Side-chain swaps in a nanobody against an Asgard FeoA-like protein

The target was the ferrous iron transporter FeoA-like domain-containing protein from the Asgard group.

Target sequence: MKQLLLLIDIDENKIVLVKEISAGYKAQRFLADLGIHEGERIRVTKNDVGPVIVEVKGTRVAIGRGLAIKVKVLLEE

Starting nanobody sequence: QVQLVESGGGLVRTGGSLRLSCAASGSIFSDYAFKWYRQAPGLQREWIATIVSADDIRYASSVEGRFTGSRENEETVYLYLNNLEPEDTAVYYCEVLDLNTDETYWGQGTQVTVSS

A model of the two together, with the target as the first chain:
Amino acid sequence: MKQLLLLIDIDENKIVLVKEISAGYKAQRFLADLGIHEGERIRVTKNDVGPVIVEVKGTRVAIGRGLAIKVKVLLEE
Amino acid sequence: QVQLVESGGGLVRTGGSLRLSCAASGSIFSDYAFKWYRQAPGLQREWIATIVSADDIRYASSVEGRFTGSRENEETVYLYLNNLEPEDTAVYYCEVLDLNTDETYWGQGTQVTVSS
């Protein structure tokens, strides 16, 4: 099995599968309301300075770096 | 305001080892995560490792098995570079992420040069 990566570390234009969110209930609900939960595929569109920008279900979402480090993913490109 | 001190770079022969360090000082009540990057001349900056805690460290595939991160305490991390190759020649940077404020800080970098 490949090592799970952290969303904060994923290069731009990569697609990842969300495997685990190691955050508290409120943060998990926030992400789920935006379509980001275990089993969801998301595309990283920007990740250099500031929030990680992803695309999920056609919508761009900004995820703070402190939350992005708690989102464990599998790279699928 | 967080201040970073990177050190440990230098010149080493192929097959050699170095230990890089990154120390963050500033707010003693903040939680920090650390990331290591490198940049060789003419290339894009490359992510190397992320150190979330002493037991949660992730590596880029290009260095997995050769580089080892460790966390001494909340403010200091190391990167052990083993079995170095000329392709590892780069300026190595530490990035510190304040998990409470979401602010990030970068060091000035430390040069690693690997001779054949």

All structures and binding effects described here were predicted by computation, and none was measured in an experiment.

The first design carried T50N in the binder's CDR2 (numbering is sequential along each chain). T50 had formed a hydrogen bond with target D9. With T50N present, the binder's predicted hold on the target loosened greatly. The variant could not be placed reliably on the target, and the starting design remained the parent sequence. Asparagine can also form hydrogen bonds, so threonine's shorter reach or branched shape probably mattered.

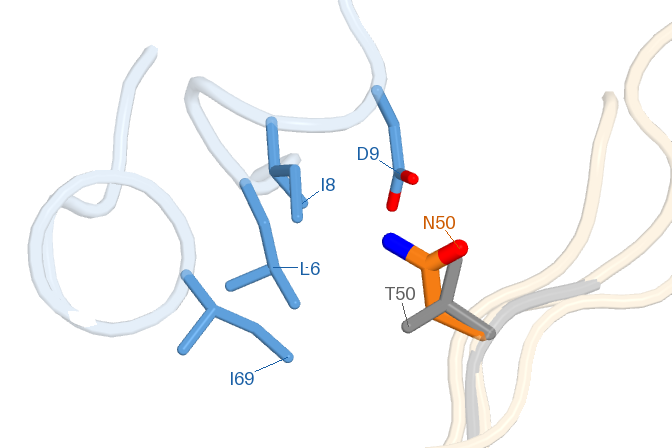
T50N overlaid on the parent's pose near target L6, I8, D9 and I69, with the old side chain gray, the new one orange and target residues blue. Each close-up shows one of several predicted models, with close polar atoms joined by dashes; the text counts only contacts that most of the models share.

The next design combined R58S/D102H. Binder R58, in CDR2, had rested against target Q3 and L6 and hydrogen-bonded to the L4 backbone. Binder D102, in CDR3, had touched target G64 and bonded to the backbone of R65 and G66. In this variant, the modelled interaction was severely weakened. No dependable binding geometry emerged, and the effects of the two swaps could not be separated.

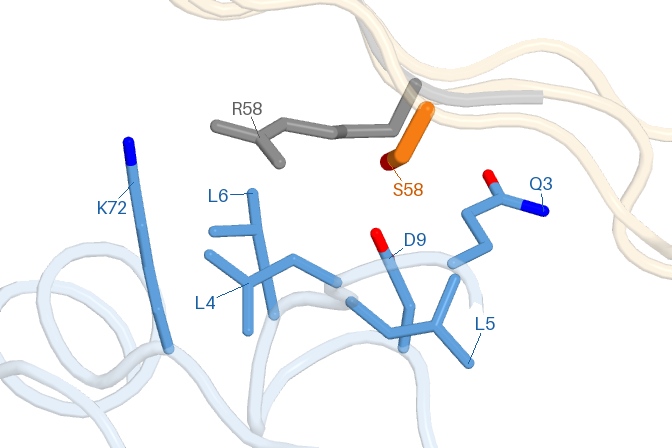
R58S beside target Q3, L4, L5, L6, D9 and K72.

K35E/E95Q/L99Y/T104I altered CDR1 and CDR3. Binder K35 and E95 had formed salt bridges with target D9 and R65, respectively, while L99 lay against target I69 and T104 against R65. The prediction was a large regression from the parent sequence. The new contacts were uncertain, but a glutamate facing D9 would be expected to turn attraction into repulsion, one plausible cause among several.

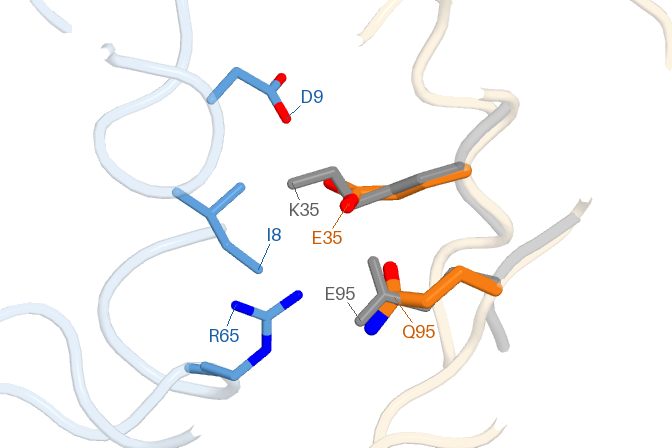
K35E and E95Q overlaid on the parent's pose, with target I8, D9 and R65.

In F29S/L99T, binder F29 of CDR1 had made no steady target contact, whereas L99 had leaned on target I69. With these swaps in, the nanobody ended up a much stronger predicted binder and became the parent sequence. S29 also lacked a steady contact, T99 only grazed target G66 and I69, and binder T104 lost its packing against target R65. These contacts did not explain the gain, which could have come from either swap.

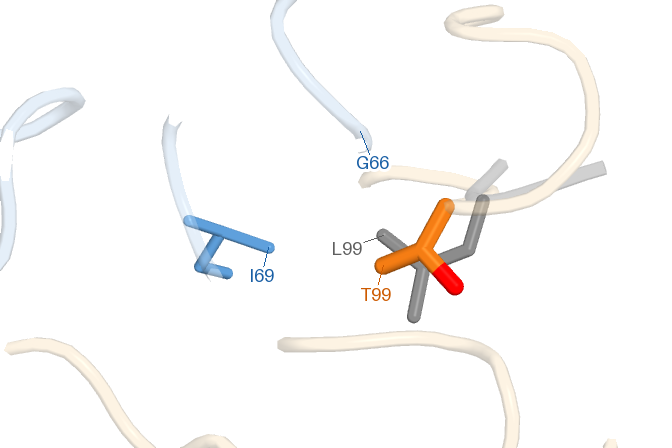
L99T beside target G66 and I69.

K35F/V52L/R58V/T99H followed. Binder K35 had engaged target D9 and the I8 backbone, V52 had touched target I69, R58 had met target L4 and L6, and T99 had brushed G66 and I69. Computed affinity fell far below that of the parent sequence. The complex was not predicted with confidence. Removing the salt bridge to D9 and adding bulk near I69 may both have contributed.

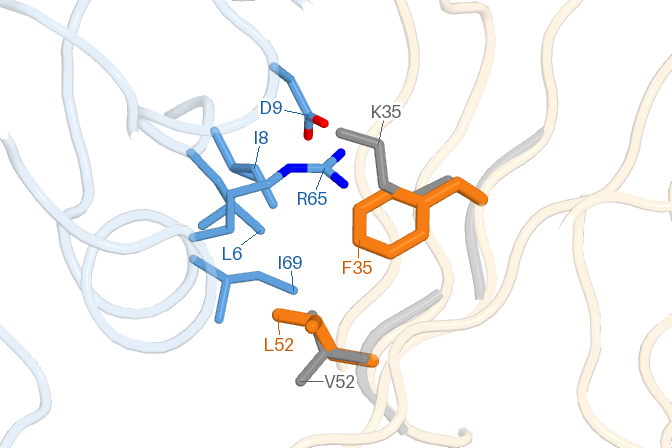
K35F and V52L overlaid on the parent's pose, with target L6, I8, D9, R65 and I69.

R58T changed only the binder arginine that bonded to the target's L4 backbone and lay against L6, close to the positive charge of K72. Under R58T, the modelled interface became neither appreciably stronger nor weaker, and the parent sequence was kept. T58 lightly touched target Q3, L4, L6 and D9. Binder D56 gained a salt bridge to target K72, while K35 lost its bond to target I8, and W47 lost its packing with target L5 and its bond to D9. Better electrostatics may have offset the lost contacts.

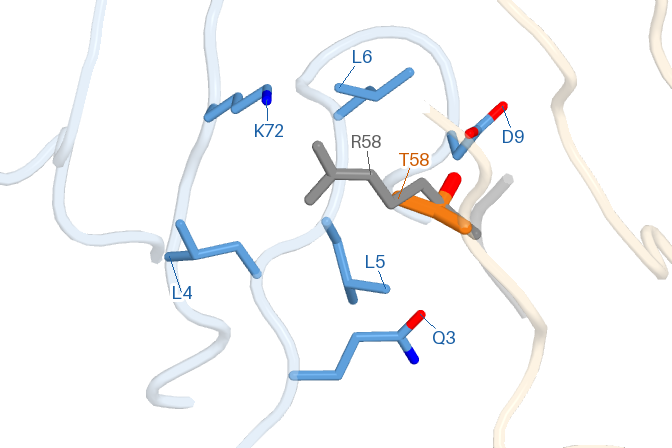
R58T among target Q3, L4, L5, L6, D9 and K72.

E95Q removed the charge from the binder glutamate that paired with target R65. With E95Q present, the predicted hold on the target loosened. Q95 made no lasting target contact. Because glutamine has nearly the same size and shape as glutamate, the negative charge was probably what suited this position.

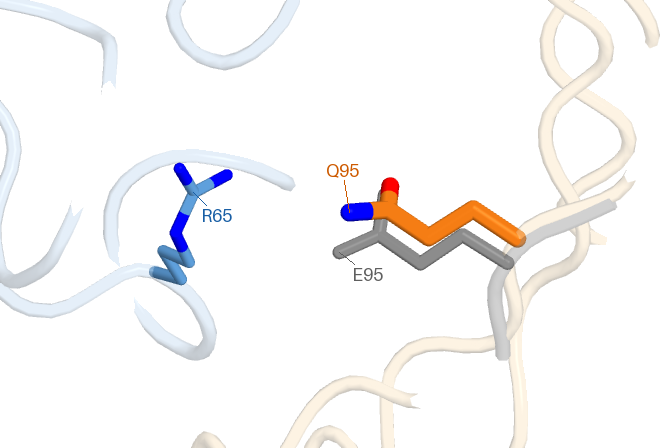
E95Q and target R65.

T50V/I57Y lay within CDR2, where binder T50 had hydrogen-bonded to target D9 and I57 had only skimmed target Q3. In this variant, the computed interaction was greatly weakened. No reliable placement was found. Valine keeps threonine's shape but lacks its hydroxyl, so losing the D9 bond was a likely cause, although the bulky tyrosine could also have interfered.

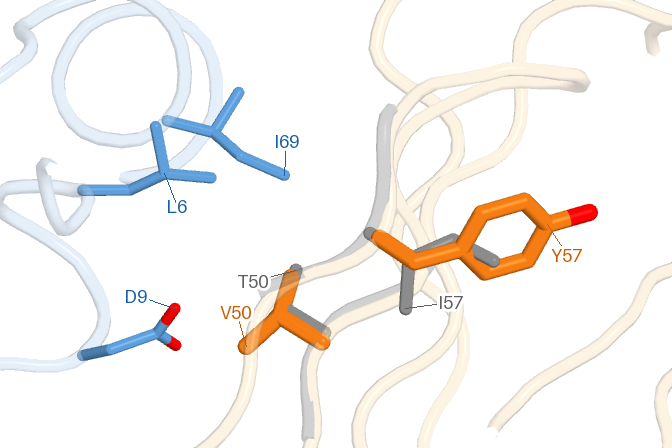
T50V and I57Y overlaid on the parent's pose, with target L6, D9 and I69.

R58Q/Y59S replaced neighboring binder residues. R58 had contacted target L4 and L6, and Y59 had bonded through its backbone to target Q3. This design was a predicted regression from the parent sequence. Q58 still lay against L6 but lacked the L4 bond, and S59 kept the bond to Q3. Binder D56 paired with target K72, and K35 lost its bond to target I8. Similar shifts had been tolerated with R58T, which cast some suspicion on Y59S.

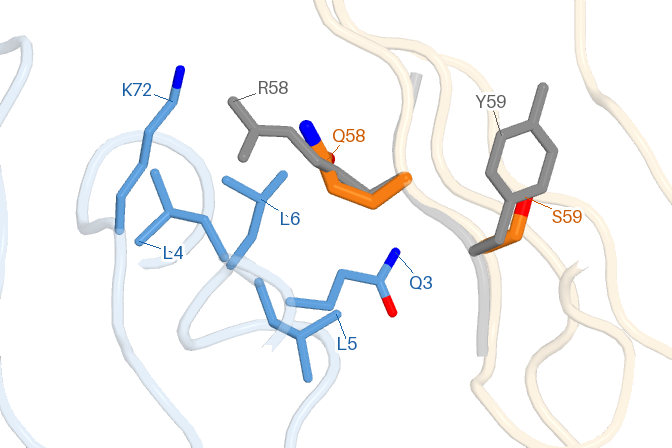
R58Q and Y59S beside target Q3, L4, L5, L6 and K72.

In D55E/N100D/D102S/T104S, binder D55 and N100 had lacked steady contacts, D102 had touched target G64 and R65 and bonded to the G66 backbone, and T104 had bonded to R65. The swaps made the nanobody a stronger predicted binder, and all four entered the parent sequence. S102 hydrogen-bonded to the backbone of both R65 and G66, S104 kept the R65 bond, D100 grazed target K70, and E55 found no steady partner. Binder T99 settled against target I69, while the contacts of K35 with target I8 and of W47 with target L5 were lost. A small hydroxyl may have fitted the start of the target helix well, though no swap was tested alone.

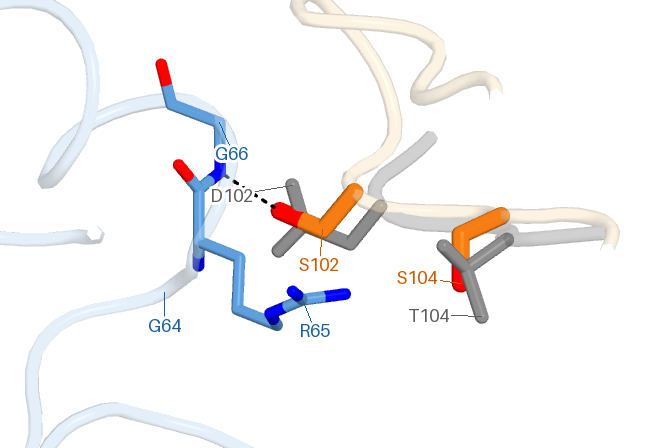
D102S and T104S with target G64, R65 and G66.

K35V/V52Y/R58D/T99N changed the binder lysine paired with target D9, the arginine beside target L4 and L6, and the valine and threonine against target I69. Predicted affinity decreased sharply relative to the parent sequence. The binding arrangement was left unresolved. Loss of the D9 salt bridge and crowding by tyrosine were both possible reasons.

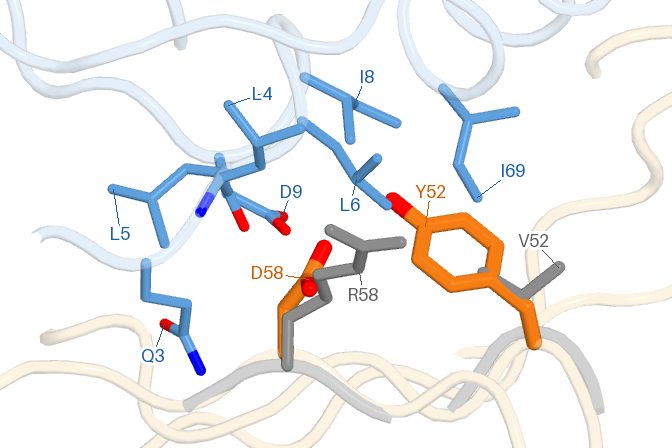
R58D and V52Y overlaid on the parent's pose, with target residues including L4, L6 and I69.

T99Y/S102D enlarged the binder residue touching target I69 and restored aspartate where serine had bonded to the target's R65 and G66 backbone. Under these swaps, the modelled interface became much weaker. Y99 pressed against G66 and I69, and D102 kept the backbone bonds and touched R65, but binder V52 lost contact with I69. The large ring may have disturbed the fit around I69, although the returning charge could have shared the blame.

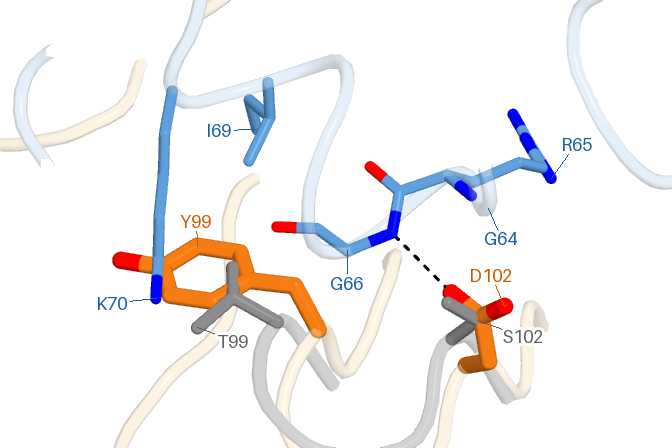
S102D and T99Y with target G64, R65, G66, I69 and K70.

Before V52A/R58N/L97K/S102V, binder V52 had touched target I69, R58 had met target L4 and L6, L97 had lain along target R65, and S102 had bonded to the R65 and G66 backbone. With these swaps present, the expected hold loosened greatly. No trustworthy complex emerged. Lysine would put a positive charge beside R65 and valine would remove serine's hydroxyl, either of which might have been costly.

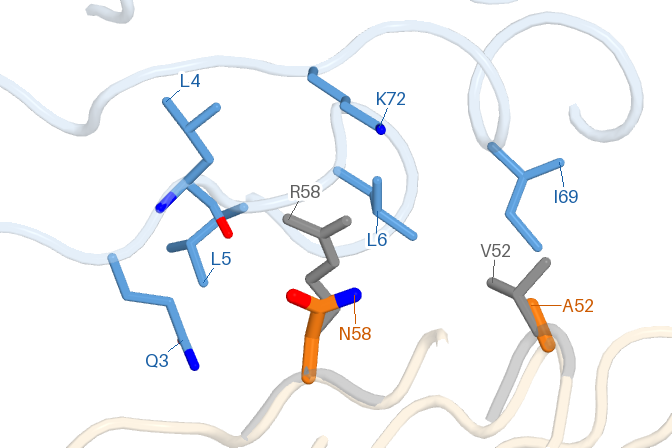
R58N and V52A overlaid on the parent's pose, with target residues including L4, L6, I69 and K72.

A33I/Y59F/T99P/S102H came next. Binder A33 had brushed target I69, Y59 had skimmed target Q3 and L5, T99 had rested on I69, and S102 had held the target backbone at R65 and G66. In this variant, the predicted interaction was severely weakened. Its contacts could not be assigned, but proline may have reshaped CDR3, and histidine may have been too large for serine's place.

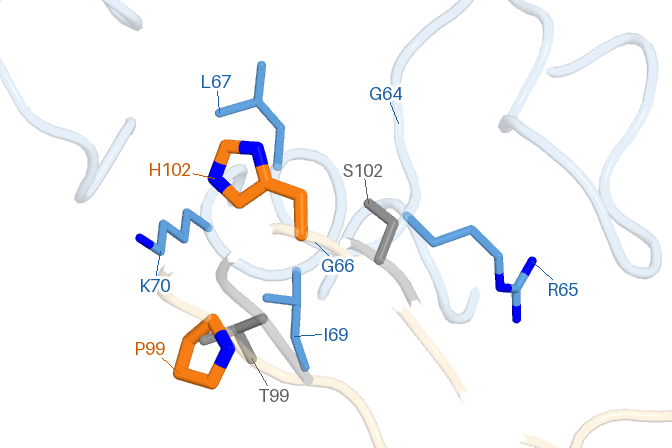
S102H and T99P near target G64, R65, G66, L67, I69 and K70.

T50L/R58V/E95Y/S102T replaced the binder's polar partners for, in order, target D9, the L4 backbone, the R65 side chain, and the R65 and G66 backbone. The computed result was a large step back from the parent sequence. The binder found no convincing position. This agreed with the earlier losses from single swaps at binder positions 50 and 95, and said little about the other two.

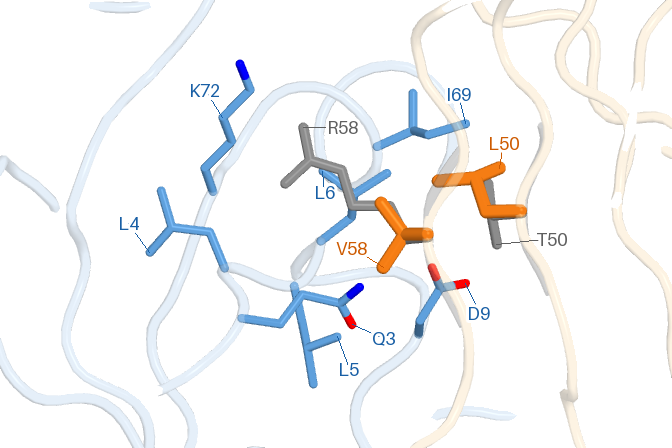
R58V and T50L overlaid on the parent's pose, with target residues including L4, L6, D9 and I69.

S29F/A54P/T99L/S102D restored three starting residues and added a proline to CDR2. Binder S29 and A54 had no steady contacts, T99 had touched target I69, and S102 had bonded to target R65 and G66. With these swaps in, the nanobody ended up a far weaker predicted binder. F29 and P54 made no lasting contact, L99 still met I69, and D102 bonded only to G66, while binder K35 regained its bond to target I8. These modest changes hardly explained so large a loss, though it was consistent with undoing earlier favorable swaps.

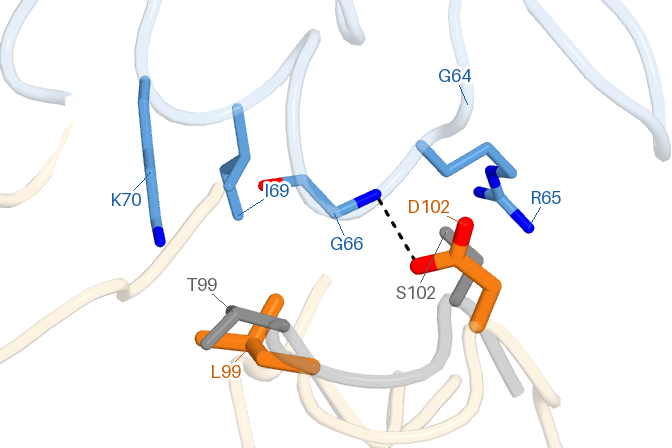
S102D and T99L with target G64, R65, G66, I69 and K70.

R58Y put an aromatic ring in place of the binder arginine that bonded to the target's L4 backbone and touched L6 near K72. Predicted affinity increased relative to the parent sequence, and the swap was carried forward. Y58 lay across target L4, L5 and L6. Binder W47 regained contact with L5, and T50 gained packing against target L6 and I69. Threonine had also removed the positive charge without a net benefit, so the ring's broad contact with the leucines probably made the difference.

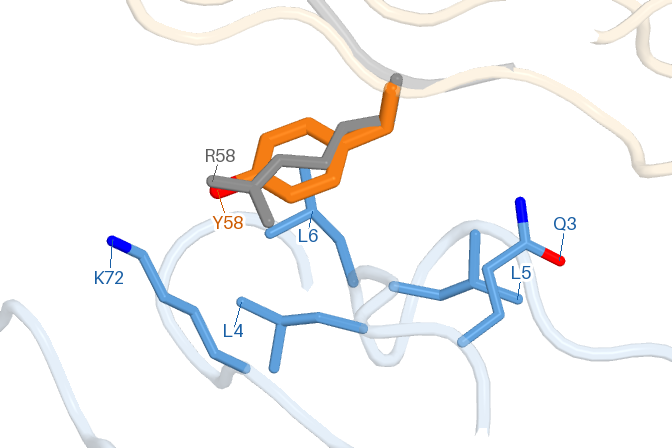
R58Y beside target Q3, L4, L5, L6 and K72.

In Y59H/E95L, binder Y59 had bonded through its backbone to target Q3, and E95 had paired with target R65. Under these swaps, the modelled interface became weaker, and the parent sequence was retained. H59 kept the backbone bond, but L95 only grazed R65, and binder E64 lost a hydrogen bond to Q3. As with E95Q, the missing salt bridge was a likely contributor.

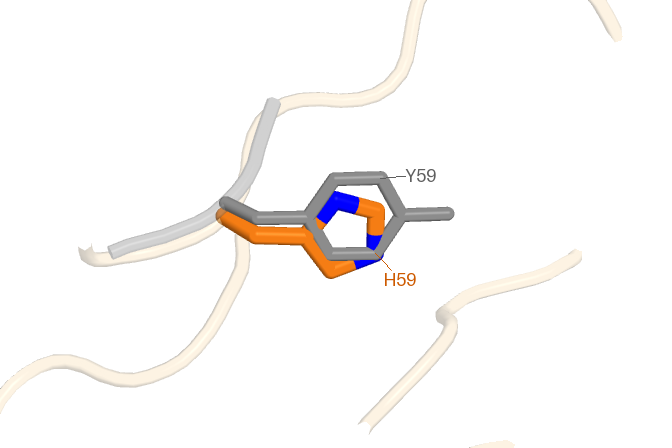
Y59H, with no target residue close enough to be drawn.

The best design overall was the one produced by R58Y. It carried F29S/D55E/R58Y/L99T/N100D/D102S/T104S relative to the start and was predicted to bind far better, with a confidently modelled interface.

Final nanobody sequence: QVQLVESGGGLVRTGGSLRLSCAASGSISSDYAFKWYRQAPGLQREWIATIVSAEDIYYASSVEGRFTGSRENEETVYLYLNNLEPEDTAVYYCEVLDTDTSESYWGQGTQVTVSS

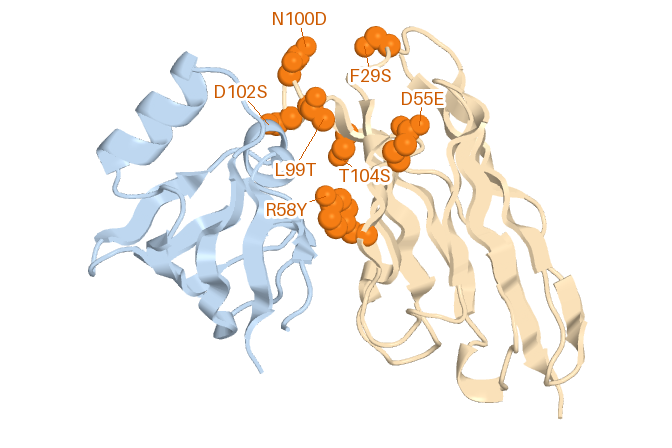
The final complex, with the target pale blue, the binder pale orange and side chains that differ from the start as orange spheres.

The predictions favored a binder that met target D9 with lysine at position 35, threonine at 50 and the framework tryptophan at 47, and met target R65 with glutamate at 95 and leucine at 97. Single swaps supported T50 and E95 directly, whereas K35 and L97 were changed only in combinations and W47 was never varied. Along the target's L4 to L6 stretch, tyrosine at binder position 58 was preferred to arginine or threonine. Less certainly, since the evidence came from grouped swaps, the predictions favored compact V52 and T99 around target I69, serine at 102 against the target's R65 and G66 backbone, and keeping S29 and Y59. They disfavored removing the charged partners of D9 and R65, replacing the threonine at 50, and adding bulk beside I69 or the start of its helix.